Interviewer: The target is a bacterial ABM domain-containing protein: MIQISGTIKLGRTIDAATRKAIVEMVRASRAEDGCLDYTFASDIADPDTLILFERWRDRAALDAHGQSEHMAEFQKVMAANPPQSRDLRIYETDDGQPLG

The starting binder is a nanobody: QVQLQESGGGLVQAGGSLRLSCAASGFTVFNYDMGWYRQAPGKEREFVAAIQFLIGTEYADSVKGRFTISRDNAKNTVYLQMNSLKPEDTAVYYCAARTFEKGRLQDYWGQGTQVTVSS

Here is the predicted structure of the unmutated complex.
Amino acid sequence: MIQISGTIKLGRTIDAATRKAIVEMVRASRAEDGCLDYTFASDIADPDTLILFERWRDRAALDAHGQSEHMAEFQKVMAANPPQSRDLRIYETDDGQPLG
Amino acid sequence: QVQLQESGGGLVQAGGSLRLSCAASGFTVFNYDMGWYRQAPGKEREFVAAIQFLIGTEYADSVKGRFTISRDNAKNTVYLQMNSLKPEDTAVYYCAARTFEKGRLQDYWGQGTQVTVSS
Repeated sequence: MIQISGTIKLGRTIDAATRKAIVEMVRASRAEDGCLDYTFASDIADPDTLILFERWRDRAALDAHGQSEHMAEFQKVMAANPPQSRDLRIYETDDGQPLG
Repeated sequence: QVQLQESGGGLVQAGGSLRLSCAASGFTVFNYDMGWYRQAPGKEREFVAAIQFLIGTEYADSVKGRFTISRDNAKNTVYLQMNSLKPEDTAVYYCAARTFEKGRLQDYWGQGTQVTVSS
């Protein structure tokens, strides 16, 4: 399993176009074969920071995600109004154990 | 296997243009950071341009406004459009990628393509 997670600092209040692009990206990504999780969230303590959490079954699933039309459309919107910075990490890991 | 293959280099007169291509295989370019570096004879390899996952593009000051990095997802290819070329741009240009392989991020380089700008 491959996990990608971390933060994206926007440096400004999220605009309507960016918000819409994120929703479309999340919904399309969740529908992909081999997508186990795909979420953008706002940091409640710092709402201009996004938290990204993705889990992919394998490398082939992640590769297919990167070649998708929704990835290409999402990156166009992000490139027009890029984030200030990112701190994203990628892991090869297991599913973990339920804590409860 | 990760491979990067540059093309599009050659001889051009000052003020001319070239477009370099970097065809990638073994990974998806949109998932990772991609870049161009160059090395003139007797000098260290230097940064030229990058297209970064989720953030956008970055350029060395010496090429800003003249060079444009881009990518084409359908062809899994990264480009460097070089306009208003100067003799100082003469170098071997290398495509670079930072990809997730065997449980870690690793750097990969192409073989390079020669760009020669005559005055």

Where do they meet?

Designer: All structures and binding effects here are computed predictions, with no measurements behind them. Numbering runs sequentially along each chain, without an antibody scheme. The binder's CDR1 loop lies along a helical stretch of the target, from R59 to Q75. CDR2 reaches target F74 and the strand residues R86 and L88, while CDR3 meets target R59 and the strand from I90 to E92. Each variant is compared with the reference, the best design so far.

Interviewer: What does Y32H in CDR1 do?

Designer: It brings a large predicted loss. Binder Y32 only grazes target R59 and L62, and the histidine variant cannot be placed reliably. Such light contacts don't explain the result; the tyrosine may help support the binder's own loops.

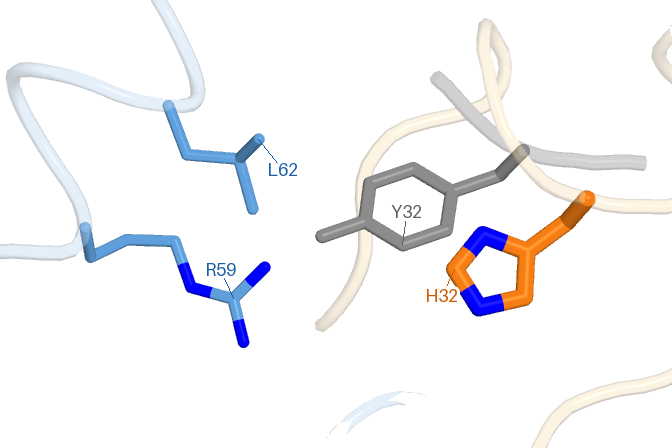
Y32H is shown with the old side chain in gray, the new one in orange, and target R59 and L62 in blue. In every panel, a dashed line is a polar contact in that particular model; the discussion ignores those that don't recur across predictions.

Interviewer: And L54W, in CDR2?

Designer: That is a predicted loss. The leucine rests against target F74, whereas the tryptophan variant has no dependable pose. Both side chains are hydrophobic, so the problem may be fitting a broad, rigid double ring into that space.

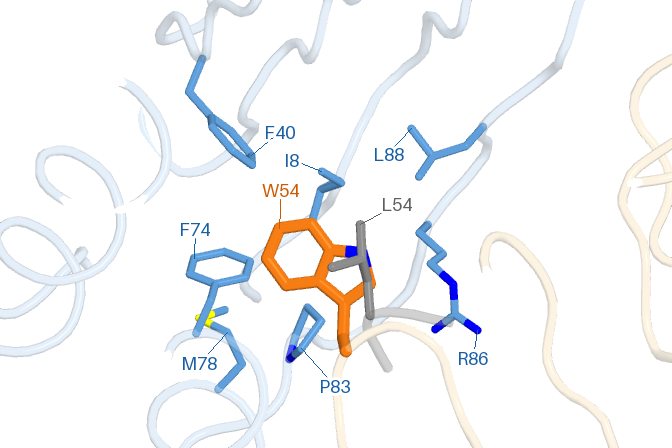
L54W is shown among target residues including F74, M78, P83, R86 and L88.

Interviewer: How does F53S fare, next door?

Designer: The predicted loss is large. Binder F53 lies against target L88 and hydrogen-bonds through its backbone to target R86. With serine, the binding arrangement is uncertain. Serine could still offer that backbone bond, so the missing hydrophobic ring is the likelier cause.

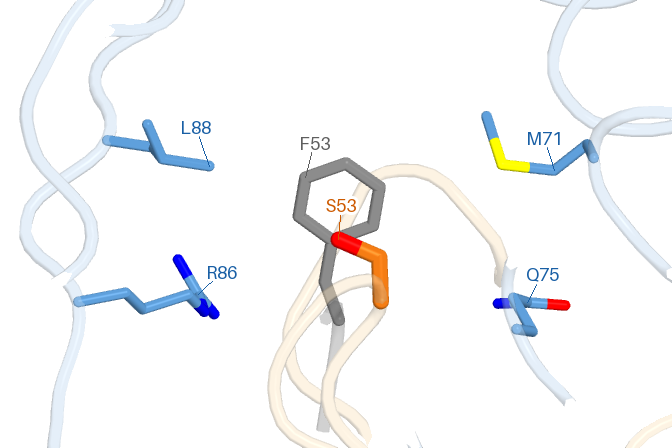
F53S is shown with target M71, Q75, R86 and L88.

Interviewer: What about L105F in CDR3?

Designer: It gives a large predicted loss. The leucine makes a nonpolar contact with target I90, and no trustworthy pose emerges for its replacement. Phenylalanine is also nonpolar, which suggests that size and shape matter here.

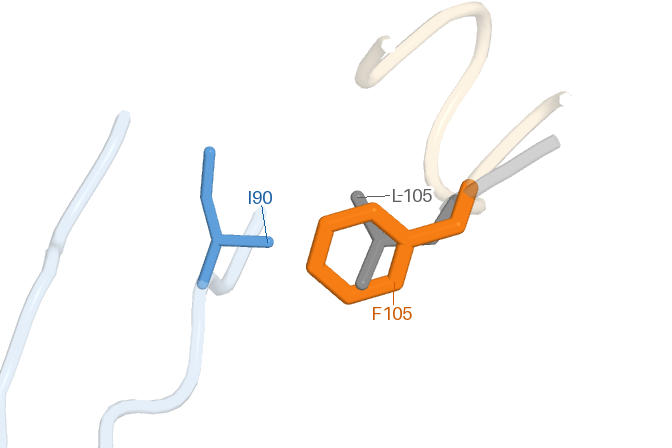
L105F is shown beside target I90.

Interviewer: What happens with G26F in CDR1?

Designer: A large predicted loss follows. The glycine's backbone hydrogen-bonds to target R59, while the variant's contacts are unresolved. Glycine allows backbone angles that other residues resist, so phenylalanine may distort the start of the loop.

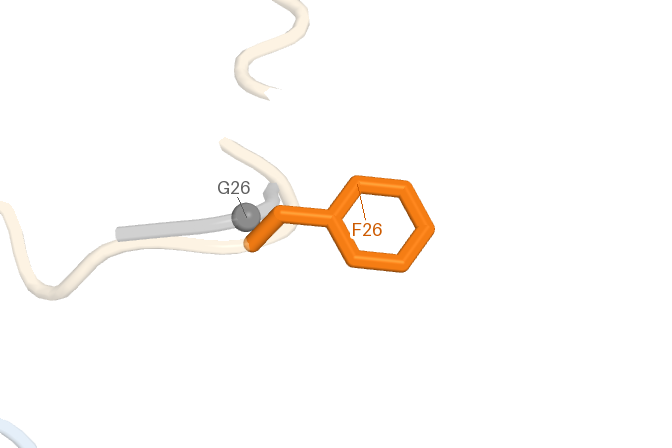
G26F is laid onto the reference's pose, with no target residue near enough to draw.

Interviewer: And F53G, back in CDR2?

Designer: This mutation also produces a large predicted loss. It removes the ring that meets target L88, and the complex can no longer be modelled with confidence. Glycine and serine both strip away nonpolar bulk, which supports the idea that this position needs it.

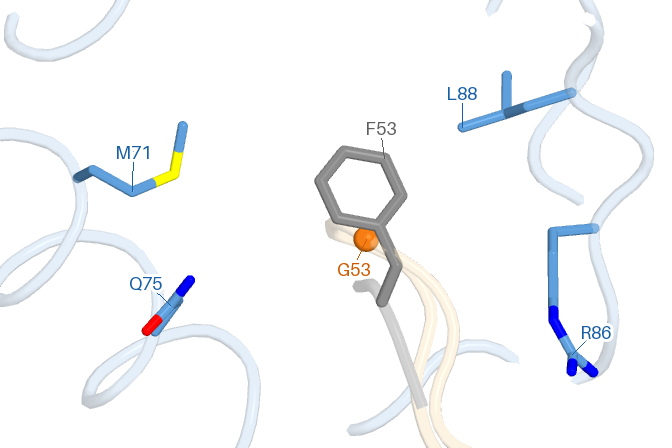
F53G is shown with target M71, Q75, R86 and L88.

Interviewer: What comes of E101Y in CDR3?

Designer: A large predicted loss. In the starting design, binder E101 forms a salt bridge with target R59. The tyrosine variant has no reliable placement, plausibly because a neutral ring cannot replace that pairing of opposite charges.

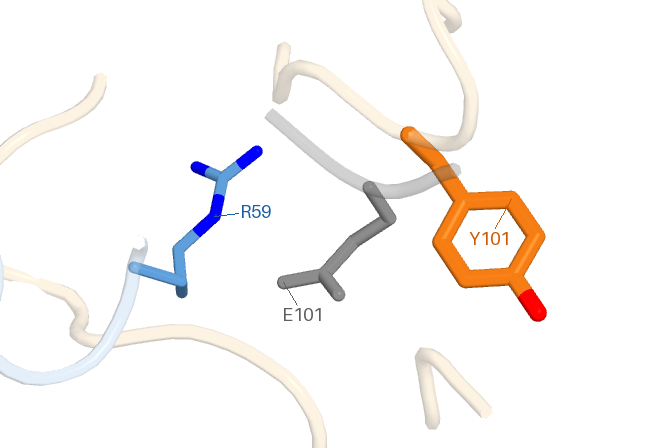
E101Y is shown beside target R59.

Interviewer: How about N31D in CDR1?

Designer: It shows a large predicted loss. The asparagine sits against target L62 and hydrogen-bonds to its backbone; where the variant sits is unclear. Aspartate has nearly the same shape, but it adds a charge and lacks the amide's hydrogen-bond donor, and either could matter.

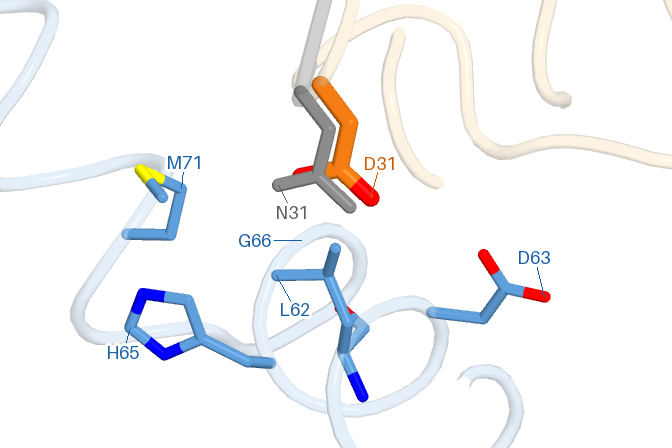
N31D is laid onto the reference's pose, near target L62, D63, H65, G66 and M71.

Interviewer: And N31S at the same position?

Designer: Again the predicted loss is large, and the pose is uncertain. Serine is neutral, so charge alone cannot explain both results. It may be too short to reach the backbone of target L62, implying that asparagine supplies both the reach and the donor.

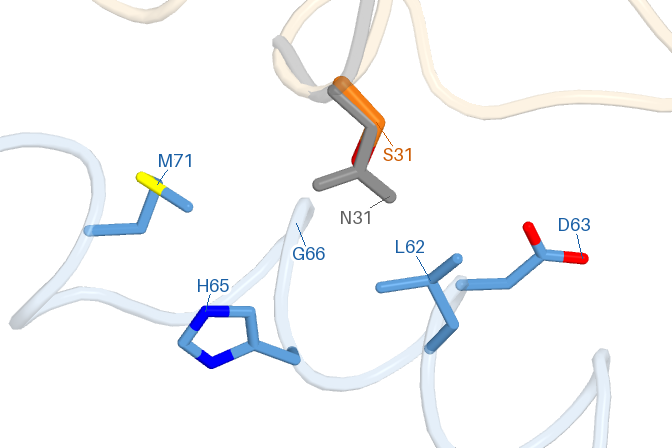
N31S is laid onto the reference's pose, near target L62, D63, H65, G66 and M71.

Interviewer: What does T99V do in CDR3?

Designer: It yields a predicted gain over the starting design and becomes the reference. The threonine has no consistent contact with the target, and valine only brushes target R59, so contacts explain little. Replacing a hydroxyl with a methyl keeps the branched shape and may help the loop settle.

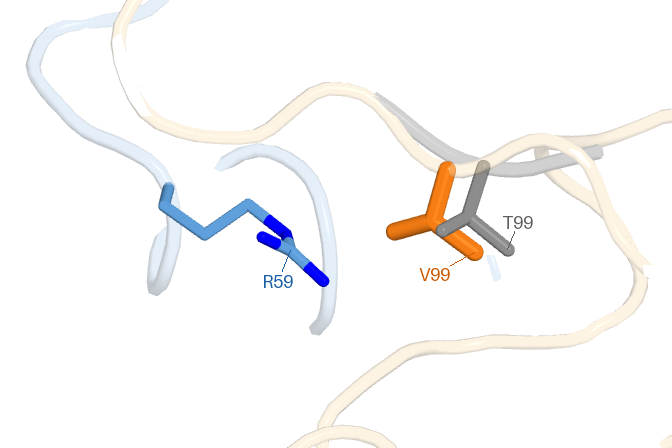
T99V is shown beside target R59.

Interviewer: With V99 in place, what about F27D in CDR1?

Designer: The result is a predicted loss. The phenylalanine lightly touches target R59 and D63. Aspartate forms a salt bridge with that arginine, but also sits near the like charge of target D63. Binder G26 loses its backbone bond to target R59. Binder T28 trades its bond to the backbone of target D63 for one to the side chain, and loses contact with target G66. Repulsion and these shifts seem to outweigh the salt bridge and the contacts added by binder F30 and F53.

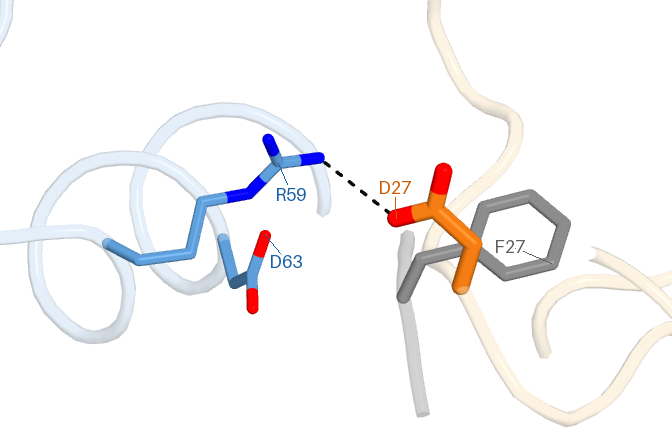
F27D is shown with target R59 and D63.

Interviewer: How does E101Y fare on this reference?

Designer: Predicted binding is essentially unchanged, and E101 stays. With V99 present, the glutamate only skims target R59, as does the tyrosine. There is now no salt bridge to lose, which probably explains why the same mutation is costly in one background and neutral in another.

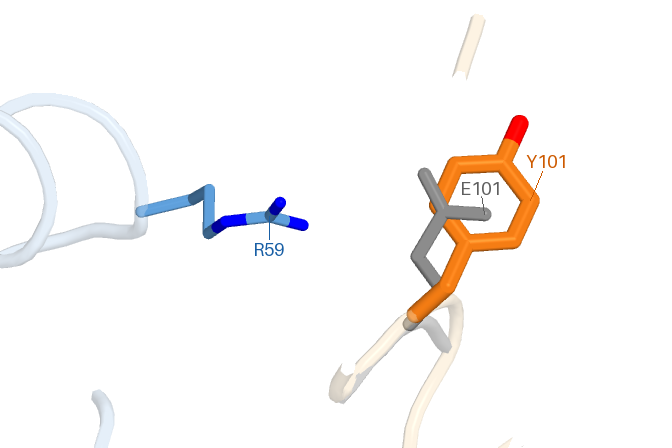
E101Y is shown beside target R59.

Interviewer: What about I55L in CDR2?

Designer: That is a predicted gain, and L55 joins V99 in the reference. Isoleucine leans on target R86; leucine keeps that contact and also reaches target P83 and S85. The two are the same size, but leucine branches farther from the backbone, which apparently fits this surface better.

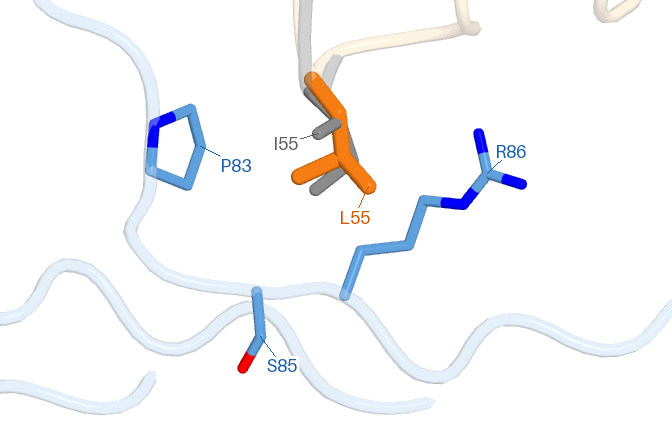
I55L is shown with target P83, S85 and R86.

Interviewer: And F100Y in CDR3?

Designer: It leads to a predicted loss. In the reference, binder F100 nestles against target I2, I90, Y91 and E92. Tyrosine keeps the backbone bond to target R59 and the contacts with I2 and I90, but gives up those with Y91 and E92. Binder G103 also loses its backbone bond to target E92, although binder F53 picks up target M71. The added hydroxyl may nudge CDR3 away from the strand.

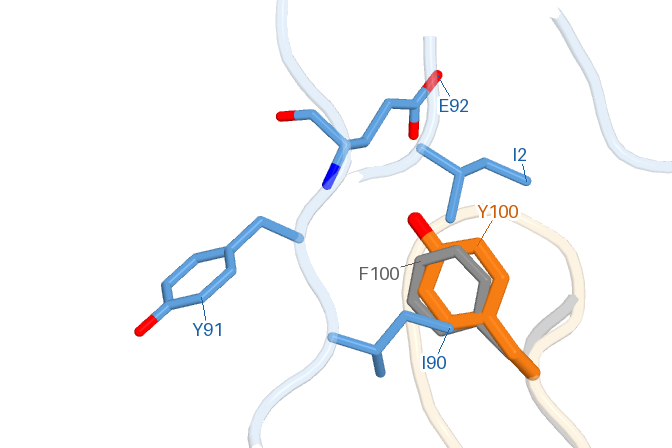
F100Y is shown with target I2, I90, Y91 and E92.

Interviewer: What happens with T28S in CDR1?

Designer: It brings a large predicted gain and is carried into the reference. Both residues lie against target G66 and Q67 and hydrogen-bond to Q67, but serine bonds to the target backbone at G66 instead of D63. Elsewhere, binder F30 gains contact with target G66, binder F53 meets target M71, and the backbone of binder L54 bonds to target Q75. Dropping a methyl group may let both loops seat more closely on the helical surface.

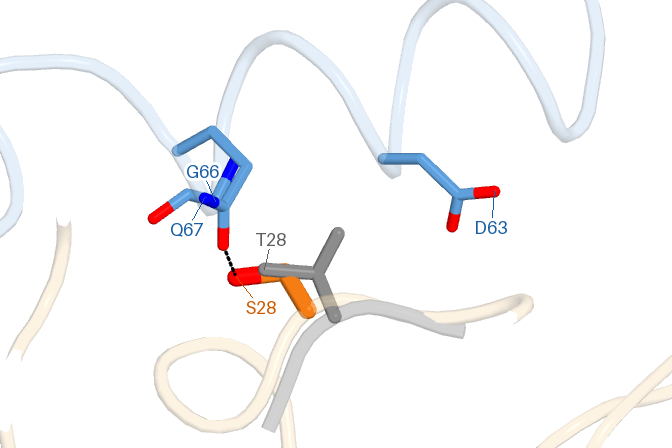
T28S is shown with target D63, G66 and Q67.

Interviewer: How about G103L in CDR3?

Designer: That gives a predicted loss, so glycine stays. Its backbone hydrogen-bonds to target E92, whereas leucine touches that residue without the bond. A greasy side chain is probably a poor trade beside a glutamate, and it may also restrict the loop's turn.

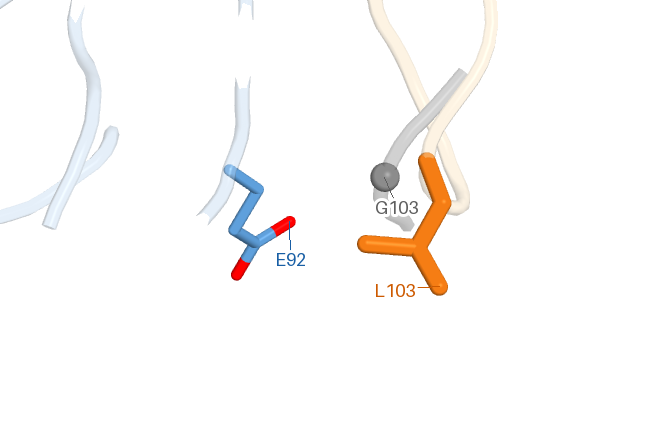
G103L is shown beside target E92.

Interviewer: Which design is best overall?

Designer: The one combining T28S, I55L and T99V, which has a confidently modelled interface and a large predicted gain over the start: QVQLQESGGGLVQAGGSLRLSCAASGFSVFNYDMGWYRQAPGKEREFVAAIQFLLGTEYADSVKGRFTISRDNAKNTVYLQMNSLKPEDTAVYYCAARVFEKGRLQDYWGQGTQVTVSS

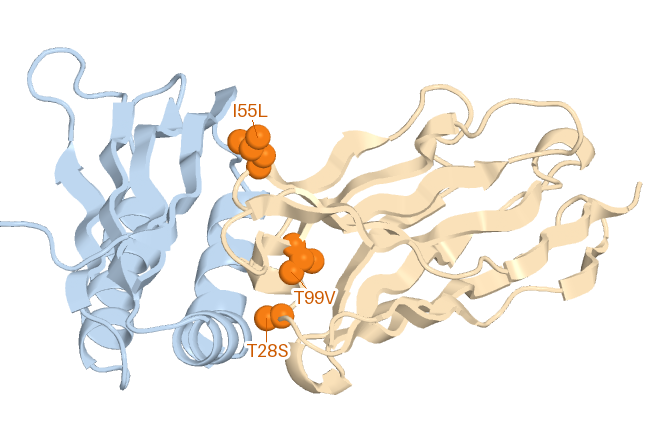
The whole final complex is shown with the target in pale blue, the binder in pale orange, and the side chains changed by T28S, I55L and T99V as orange spheres.

Interviewer: So what does this target want from a binder?

Designer: Along its helical surface, the predictions favor compact hydrogen-bonding residues in CDR1: glycine at 26, serine at 28 and asparagine at 31, with F30 covering target G66, M71 and A72. They also favor keeping binder F27 and Y32, despite their light contacts. In CDR2, they favor phenylalanine at 53 against target M71 and L88, and leucines at 54 and 55 against target F74 and the patch around P83 and R86. In CDR3, they favor valine at 99, phenylalanine at 100, glycine at 103 and leucine at 105, with the loop lying along target I90 to E92.

The modelled interface also includes a salt bridge from binder D33 to target R86, and hydrogen bonds from framework R71 and N73 to target Q75 and Q67, though no variant tests these.

The predictions disfavor extra bulk at binder positions 26, 54, 103 and 105, tiny residues at 53, aspartate at 27 or 31, serine at 31, and a hydroxyl on the ring at 100. What they reward is small adjustments of shape that keep the loops hydrogen-bonded to the target and the nonpolar contacts intact.